The surface that the binder covered on its target, a phosphohistidine phosphatase from a Spirochaetaceae bacterium, consisted largely of loops and helices. A small nonpolar patch around a proline was accompanied by acidic stretches and groups of arginines and lysines. All structures and binding effects described here came from computation, and none was measured.

Target sequence: MRHILVVRHAKSEPAEERQGDFVREITETGRRQVSSIAGQIAEMKLVPERVITSDAVRAVQTAELLCRESGFPGEIEENPELYDATEDIYLKLISQSDDRMRCIMIVGHNPAVEAVVERLIGAHKKMRTGFVAVIEADVAGWRDLIDSDSVQLRAMIEPNGMESKGGKTE

Starting binder, 75 residues: MSREEMVEIVRERLERFSANSPKGKRIKKYLRRLLKYLERELEEFLESGSDDEEEEEDFQSLFEDAMELFKKAKN

A model of the two together, with the target as the first chain:
């Protein structure tokens, strides 16, 4: 059994007129989101063996905190193509993983992360910031992922501790 | 700015977006997907009547992603 953790980056500051979207950082609310989802991933006993992220600051920060919380011993793969990619690039990168790896994490952006999930499980699932789709695949190798009929959503992890919508936190 | 206005801006900018390089073609493909996503989100918002601040911020964030990409392609 193989797992894919498809992560939408945590809540981030709004873009300012003079600073680009690329450099937006996660908020304190975003950091709490990461702590919550990291705990939930750990409760499922899932330890990523490959971590891929968009090189947008908010995605890298999300990946770094998740890896720190999980004890991931490797280097995070920052990929500049994921900032403005469609789902096909995400799926290609996952499918090229070493077959010895059983759990892959990829951190990115909508609409691509929702499209990755929809492509794999055949159903649309809404993903807000900090959501993690836990995909379960019964495949012999990562190359077989896209064509497999044995891929399903095991869980959608949502951040805990978010206040009511519209409220300030911290 | 309303969600309808944001979608219209992205649609209009995309209609004028010219892409002749491999990178430019990839960006255009992404922006088409983003536009379809925003159109779906707008339709769901109008059907549900939900006006959630977090959903509004999320929509705004994706709109800003698009504007930055249009800006980069201009340069």
């Amino acid at each position: 059994m193989r797992h894919i953790l498809v992560v939408r980056h945590a809540k981030s500051e709004p873009a300012e007129e003079r600073q680009g979207d690329f450099v937006r950082e996660i908020t304190e609310t975003g950091r709490r989101q990461v702590s919550s989802i990291a705990g939930q991933i750990a409760e499922m006993k899932l330890v990523p063996e490959r971590v891929i992220t968009s090189d947008a600051v908010r995605a890298v920060q999300t990946a770094e905190l998740l890896c720190r919380e999980s004890g991931f011993p490797g280097e995070i793969e920052e990929n500049p193509e994921l900032y403005d990619a469609t789902e096909d690039i995400y799926l290609k990168l996952i499918s090229q993983s070493d077959d010895r790896m059983r759990c892959i994490m990829i951190v990115g952006h909508n609409p691509a992360v929702e499209a990755v999930v929809e492509r794999l499980i055949g159903a649309h699932k809404k993903m807000r910031t900090g959501f993690v789709a836990v995909i379960e695949a019964d495949v012999a190798g990562w190359r077989d992922l896209i064509d497999s009929d044995s891929v399903q959503l095991r869980a959608m992890i949502e951040p805990n501790g978010m206040e009511s919508k519209g409220g300030k936190t911290e | 700015m309303s969600r309808e206005e944001m979608v219209e801006i992205v649609r209009e900018r995309l209609e004028r977006f010219s892409a002749n390089s491999p990178k430019g073609k990839r960006i255009k493909k992404y922006l088409r997907r983003l536009l379809k996503y925003l159109e779906r989100e707008l339709e769901e918002f109008l059907e549900s009547g939900s006006d959630d601040e977090e959903e509004e911020e999320d929509f705004q964030s994706l709109f800003e992603d698009a504007m930055e990409l249009f800006k980069k392609a201009k340069n």

The binder's second helix laid Tyr30, Leu34 and Tyr37 against target Pro111, while its third helix offered acidic side chains to target Arg8, Lys11, Arg24, Arg58, Lys126 and Arg128. Each mutant was made from and compared with the best design so far, called the reference, which was initially this starting binder.

The first mutant, Arg26Lys, Tyr30Ser and Arg33Asn in the second helix, was predicted to be about indistinguishable from the reference and was set aside. Ser30 gave up the ring's packing against target Ala85 and Pro111, and Asn33 lost a salt bridge to target Glu87. A new bridge from Lys26 to target Asp84 may have compensated, although the whole binder also shifted.

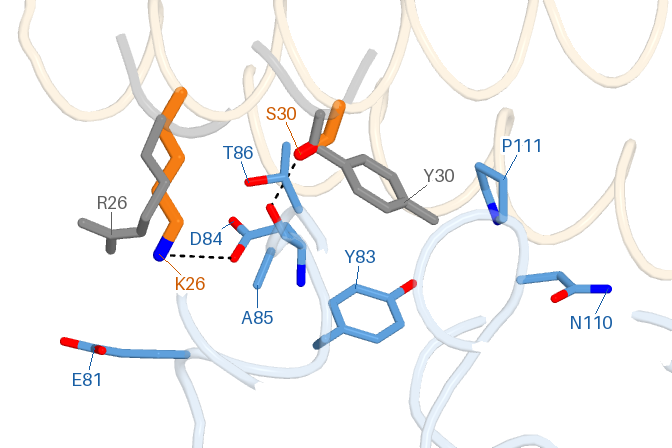
Tyr30Ser and Arg26Lys near target Asp84, Ala85 and Pro111, with old side chains gray, new ones orange and target residues blue. The close-ups each come from a single predicted structure, whose polar contacts are dashed; the text counts only contacts that most of the models share.

The computed outcome of Lys29Arg, Arg33Glu and Tyr37His was essentially no change in engagement, so the reference stayed. Glu33 lost the bridge to target Glu87, but Arg29 still paired with target Asp88, and His37 preserved packing on target Pro111 and a hydrogen bond to target Glu114.

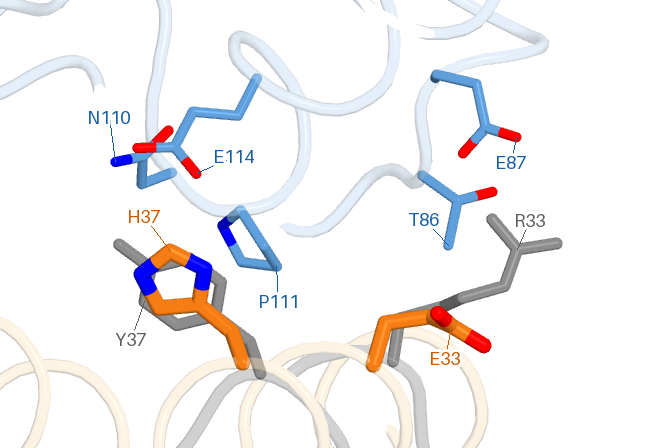
Tyr37His and Arg33Glu beside target Thr86, Glu87, Pro111 and Glu114.

The Leu34Glu, Arg40Trp and Asp58Ser mutant showed greatly reduced predicted binding and was discarded. The original side chains had, respectively, touched Pro111, hydrogen-bonded to His124 and paired with Arg8 on the target. The mutant could not be placed reliably, so putting a charge against proline was only one possible cause.

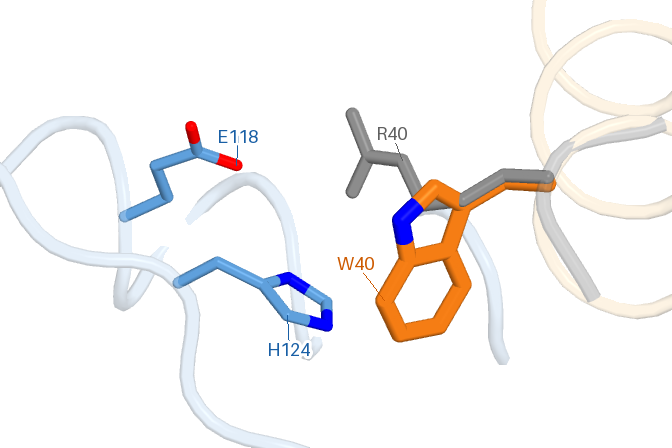
Arg40Trp, overlaid on the earlier design's pose, with target Glu118 and His124.

Together, Arg26Glu, Glu57Asp and Ser61Glu were neutral for modelled binding and were not kept. In the third helix, Asp57 still reached target Lys11, and Glu61 replaced a hydrogen bond to target Arg24 with salt bridges to target Arg8 and Arg24. The extra pairing brought no evident net benefit.

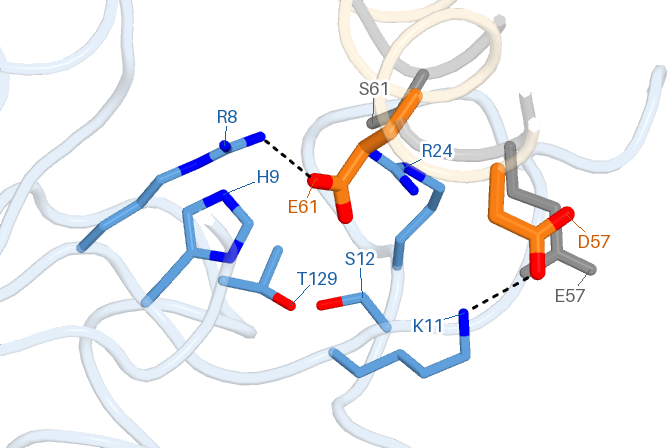
Ser61Glu and Glu57Asp near target Arg8, Lys11 and Arg24.

Tyr37Phe left the binder's predicted hold neither tighter nor looser, and tyrosine stayed. Removing the hydroxyl erased hydrogen bonds to target Asn110 and Glu114, while the ring still lay against both and against target Pro111. This suggested that the hydroxyl added little, as often happens when water offers equally good hydrogen bonds.

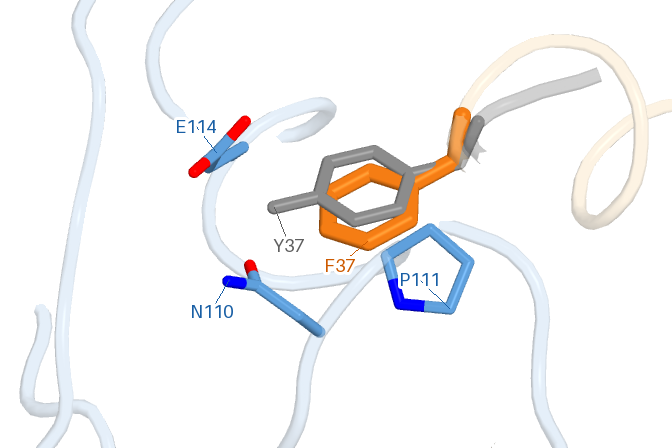
Tyr37Phe with target Asn110, Pro111 and Glu114.

With Asp65Arg, predicted binding improved greatly, and this mutant became the reference. The third-helix aspartate had bridged to target Arg24 and Arg58 but sat near the like charge of target Asp21. Arginine instead packed against target Tyr83 and paired with target Asp84, while binder Arg40 and Glu54 gained bridges to target Glu118 and Arg128, respectively. Both relief of repulsion and the new contacts may have contributed.

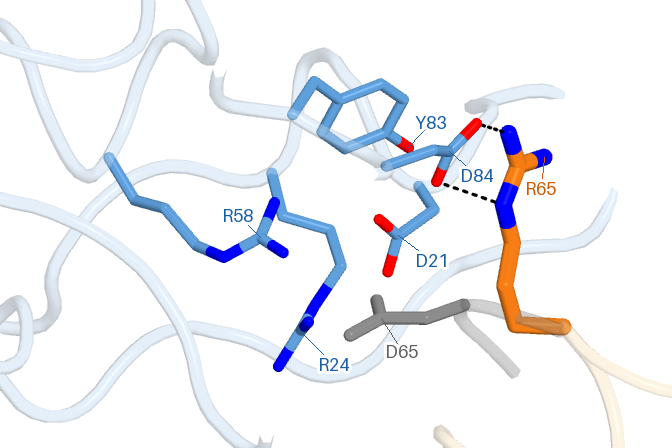
Asp65Arg among target Asp21, Arg24, Arg58, Tyr83 and Asp84.

The combination of Arg26His, Arg40Ile and Glu44Leu was predicted to bind far more loosely than the reference and was dropped. His26 gained a hydrogen bond to the backbone of target Asp84, but Ile40 lost target Glu118 and His124, and Leu44 lost target Lys126. The likely cost was trading salt bridges for nonpolar side chains that found no lasting partner.

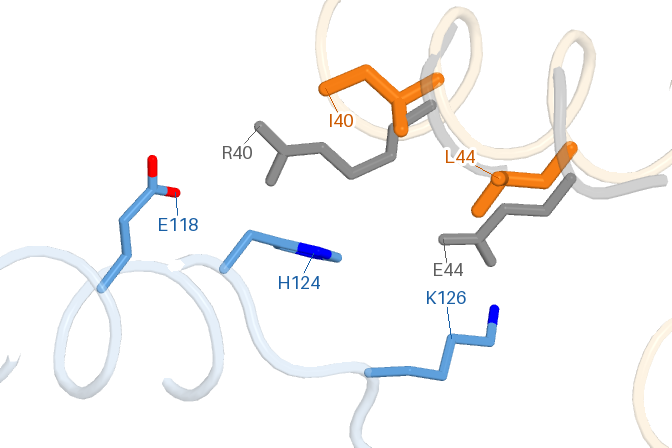
Arg40Ile and Glu44Leu near target Glu118, His124 and Lys126.

For Arg26Leu, Leu34Phe and Glu54Ile, the computed outcome was a large loss of engagement, and the reference stood. No trustworthy bound structure emerged. Isoleucine could not reproduce Glu54's bridge to target Arg128 or its side-chain hydrogen bonding to target Thr129, and phenylalanine may have crowded target Pro111, but neither explanation was tested alone.

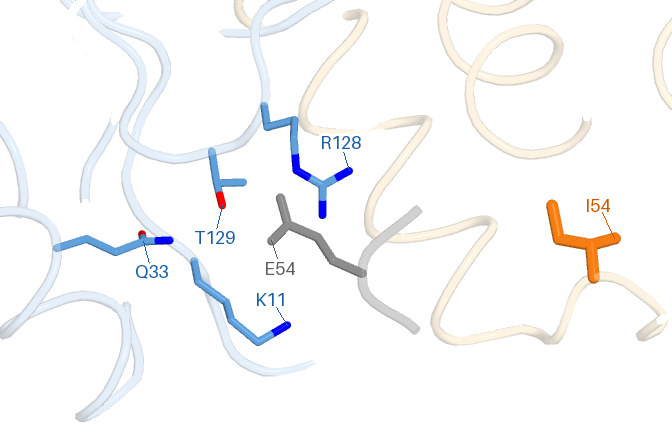
Glu54Ile, overlaid on the earlier design's pose, with target Lys11, Arg128 and Thr129.

The Leu34Ile, Ser61Asp and Glu68Arg mutant showed improved predicted binding and became the reference. Ser61 had by then only grazed target Arg24, whereas aspartate formed a salt bridge with it. Ile34 remained against target Pro111, now joined by binder Leu62, and position 68 had no stable contact before or after. The new bridge was a plausible contributor, but the gain belonged to the set.

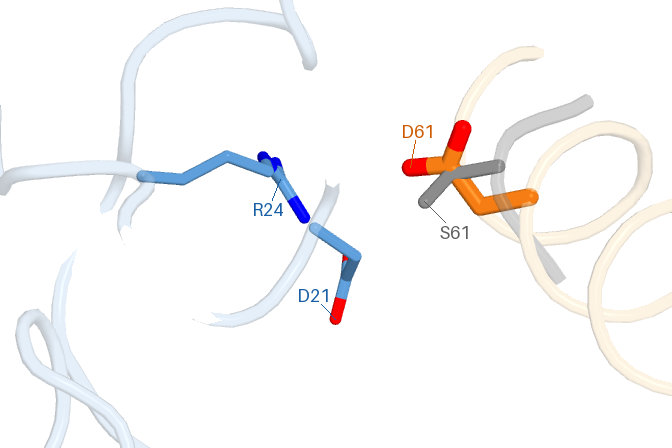
Ser61Asp beside target Asp21 and Arg24.

The Leu62Gln substitution was neutral for modelled binding, leaving the reference in place. This third-helix position exchanged packing against target Pro111 for a hydrogen bond to the backbone of target Asn110, apparently an even trade.

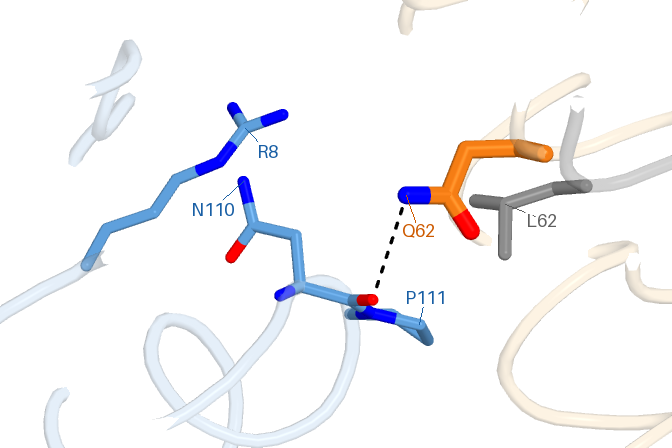
Leu62Gln with target Arg8, Asn110 and Pro111.

Glu55Arg, Glu57Lys and Asp58Gly made the predicted hold far looser and were rejected. Glu55 had paired with target Lys126 and Arg128, Glu57 with target Lys11, and Asp58 with target Arg8. The mutant's placement was uncertain, but it presumably confronted these basic residues with like charges, and glycine can also destabilize a helix.

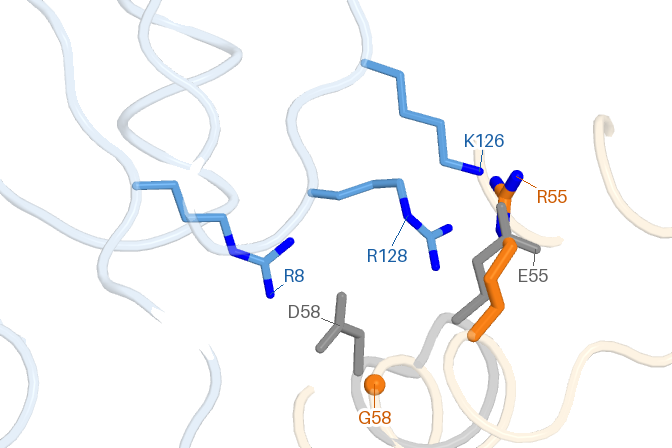
Glu55Arg and Asp58Gly, overlaid on the earlier design's pose, with target Arg8, Lys126 and Arg128.

With Tyr30Val, Leu62Gln and Lys72Glu, computed binding improved over the reference, and all three were carried forward. Val30 kept contact with target Ala85 but left target Asp84 and Pro111, and Gln62 again bonded to the backbone of target Asn110. Position 72, previously unengaged, now put a like charge near target Asp84. These contacts did not readily explain the gain, especially as Leu62Gln alone had been neutral. New interactions elsewhere, including a hydrogen bond from binder Arg65 to the backbone of target Tyr83, may have helped.

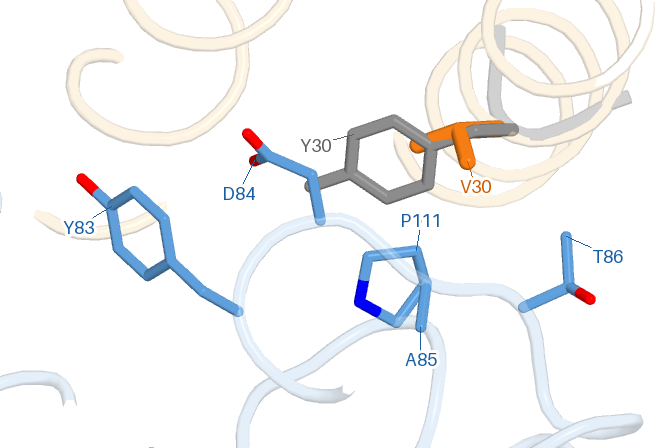
Tyr30Val near target Asp84, Ala85 and Pro111.

Asp61Glu was predicted to bind about as tightly as the reference and was not adopted. The longer side chain kept the bridge to target Arg24 and added one to target Arg58, but it also approached target Asp21, so attraction and repulsion may have cancelled.

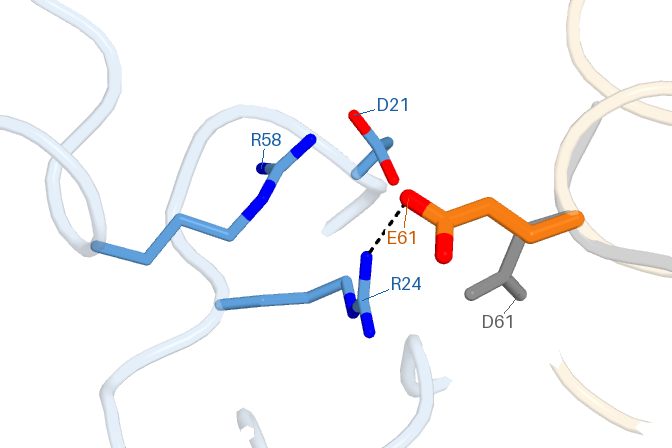
Asp61Glu among target Asp21, Arg24 and Arg58.

The modelled outcome of Arg65Lys was no appreciable change, and arginine stayed. Lysine gave up the bonds to target Tyr83 and Asp84 and hydrogen-bonded to the backbone of target Asn110. The earlier gain at this position therefore probably owed more to removing aspartate, or to supplying a positive charge, than to one particular salt bridge.

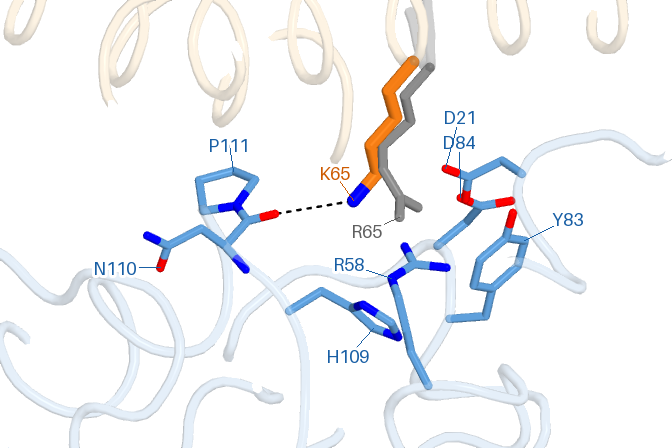
Arg65Lys with target Tyr83, Asp84 and Asn110.

The Lys29Ala, Arg33Ser and Gln62Asn mutant showed about unchanged predicted binding and was not kept. The shorter side chains lost bridges to target Asp88 and Glu87 and the hydrogen bond to target Asn110, suggesting that these contacts contributed little.

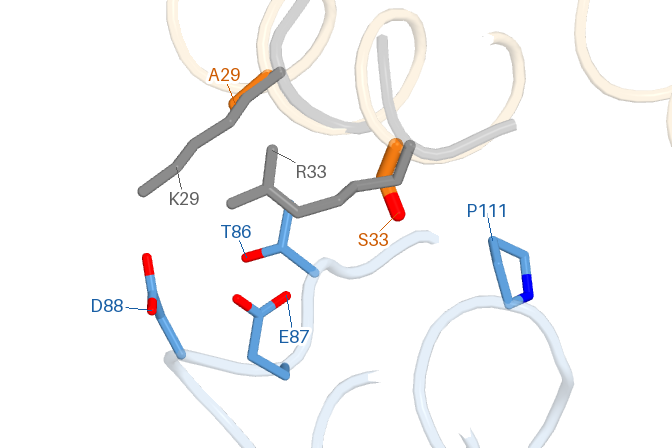
Arg33Ser and Lys29Ala near target Thr86, Glu87 and Asp88.

Arg40Leu, Asp52Glu and Glu54Arg greatly loosened the computed hold and were discarded. Glu52, in a binder loop, preserved its bridge to target Arg128. Leu40 still touched target His124 but lost the hydrogen bond to it and the bridge to target Glu118, while Arg54 abandoned target Arg128 and Thr129. Positions 40 and 54 were thus the likelier causes.

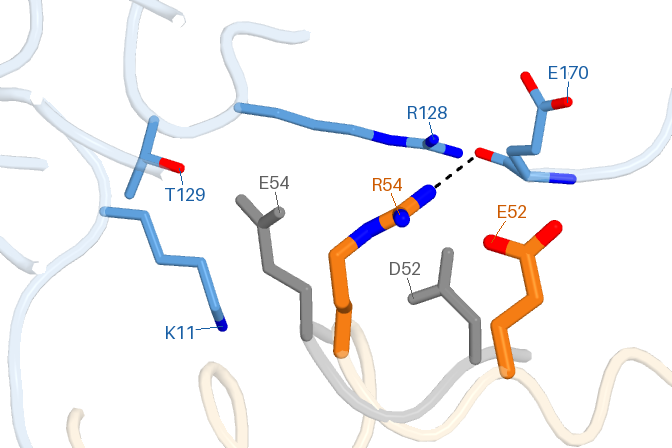
Glu54Arg and Asp52Glu beside target Lys11, Arg128 and Thr129.

The best design overall carried Tyr30Val, Leu34Ile, Ser61Asp, Leu62Gln, Asp65Arg, Glu68Arg and Lys72Glu. It was predicted to bind far better than the start, with a confidently modelled interface.

Final sequence: MSREEMVEIVRERLERFSANSPKGKRIKKVLRRILKYLERELEEFLESGSDDEEEEEDFQDQFERAMRLFKEAKN

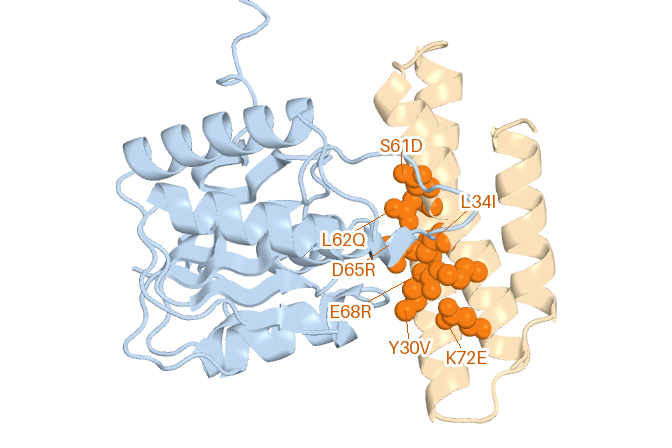
The final complex, with the target pale blue, the binder pale orange and side chains that differ from the start as orange spheres.

The predictions most clearly favored a long, positive side chain at binder position 65, where arginine and lysine served about equally. They also favored acids at binder positions 54, 55, 57, 58 and 61, facing target Arg128, Lys126, Lys11, Arg8 and Arg24, along with Arg40 against target Glu118 and His124 and Glu44 against target Lys126, although that evidence came mostly from grouped substitutions. Around target Pro111 and Ala85, they supported leucine or isoleucine at binder position 34 and an aromatic ring at 37, with valine sufficient at 30. Binder positions 29, 33 and 62 were tolerant. The choices to avoid were aspartate at 65 and, judging from the combined mutants, removing or reversing the acids early in the third helix, a hydrophobic residue at 40, and a charged or bulky one at 34.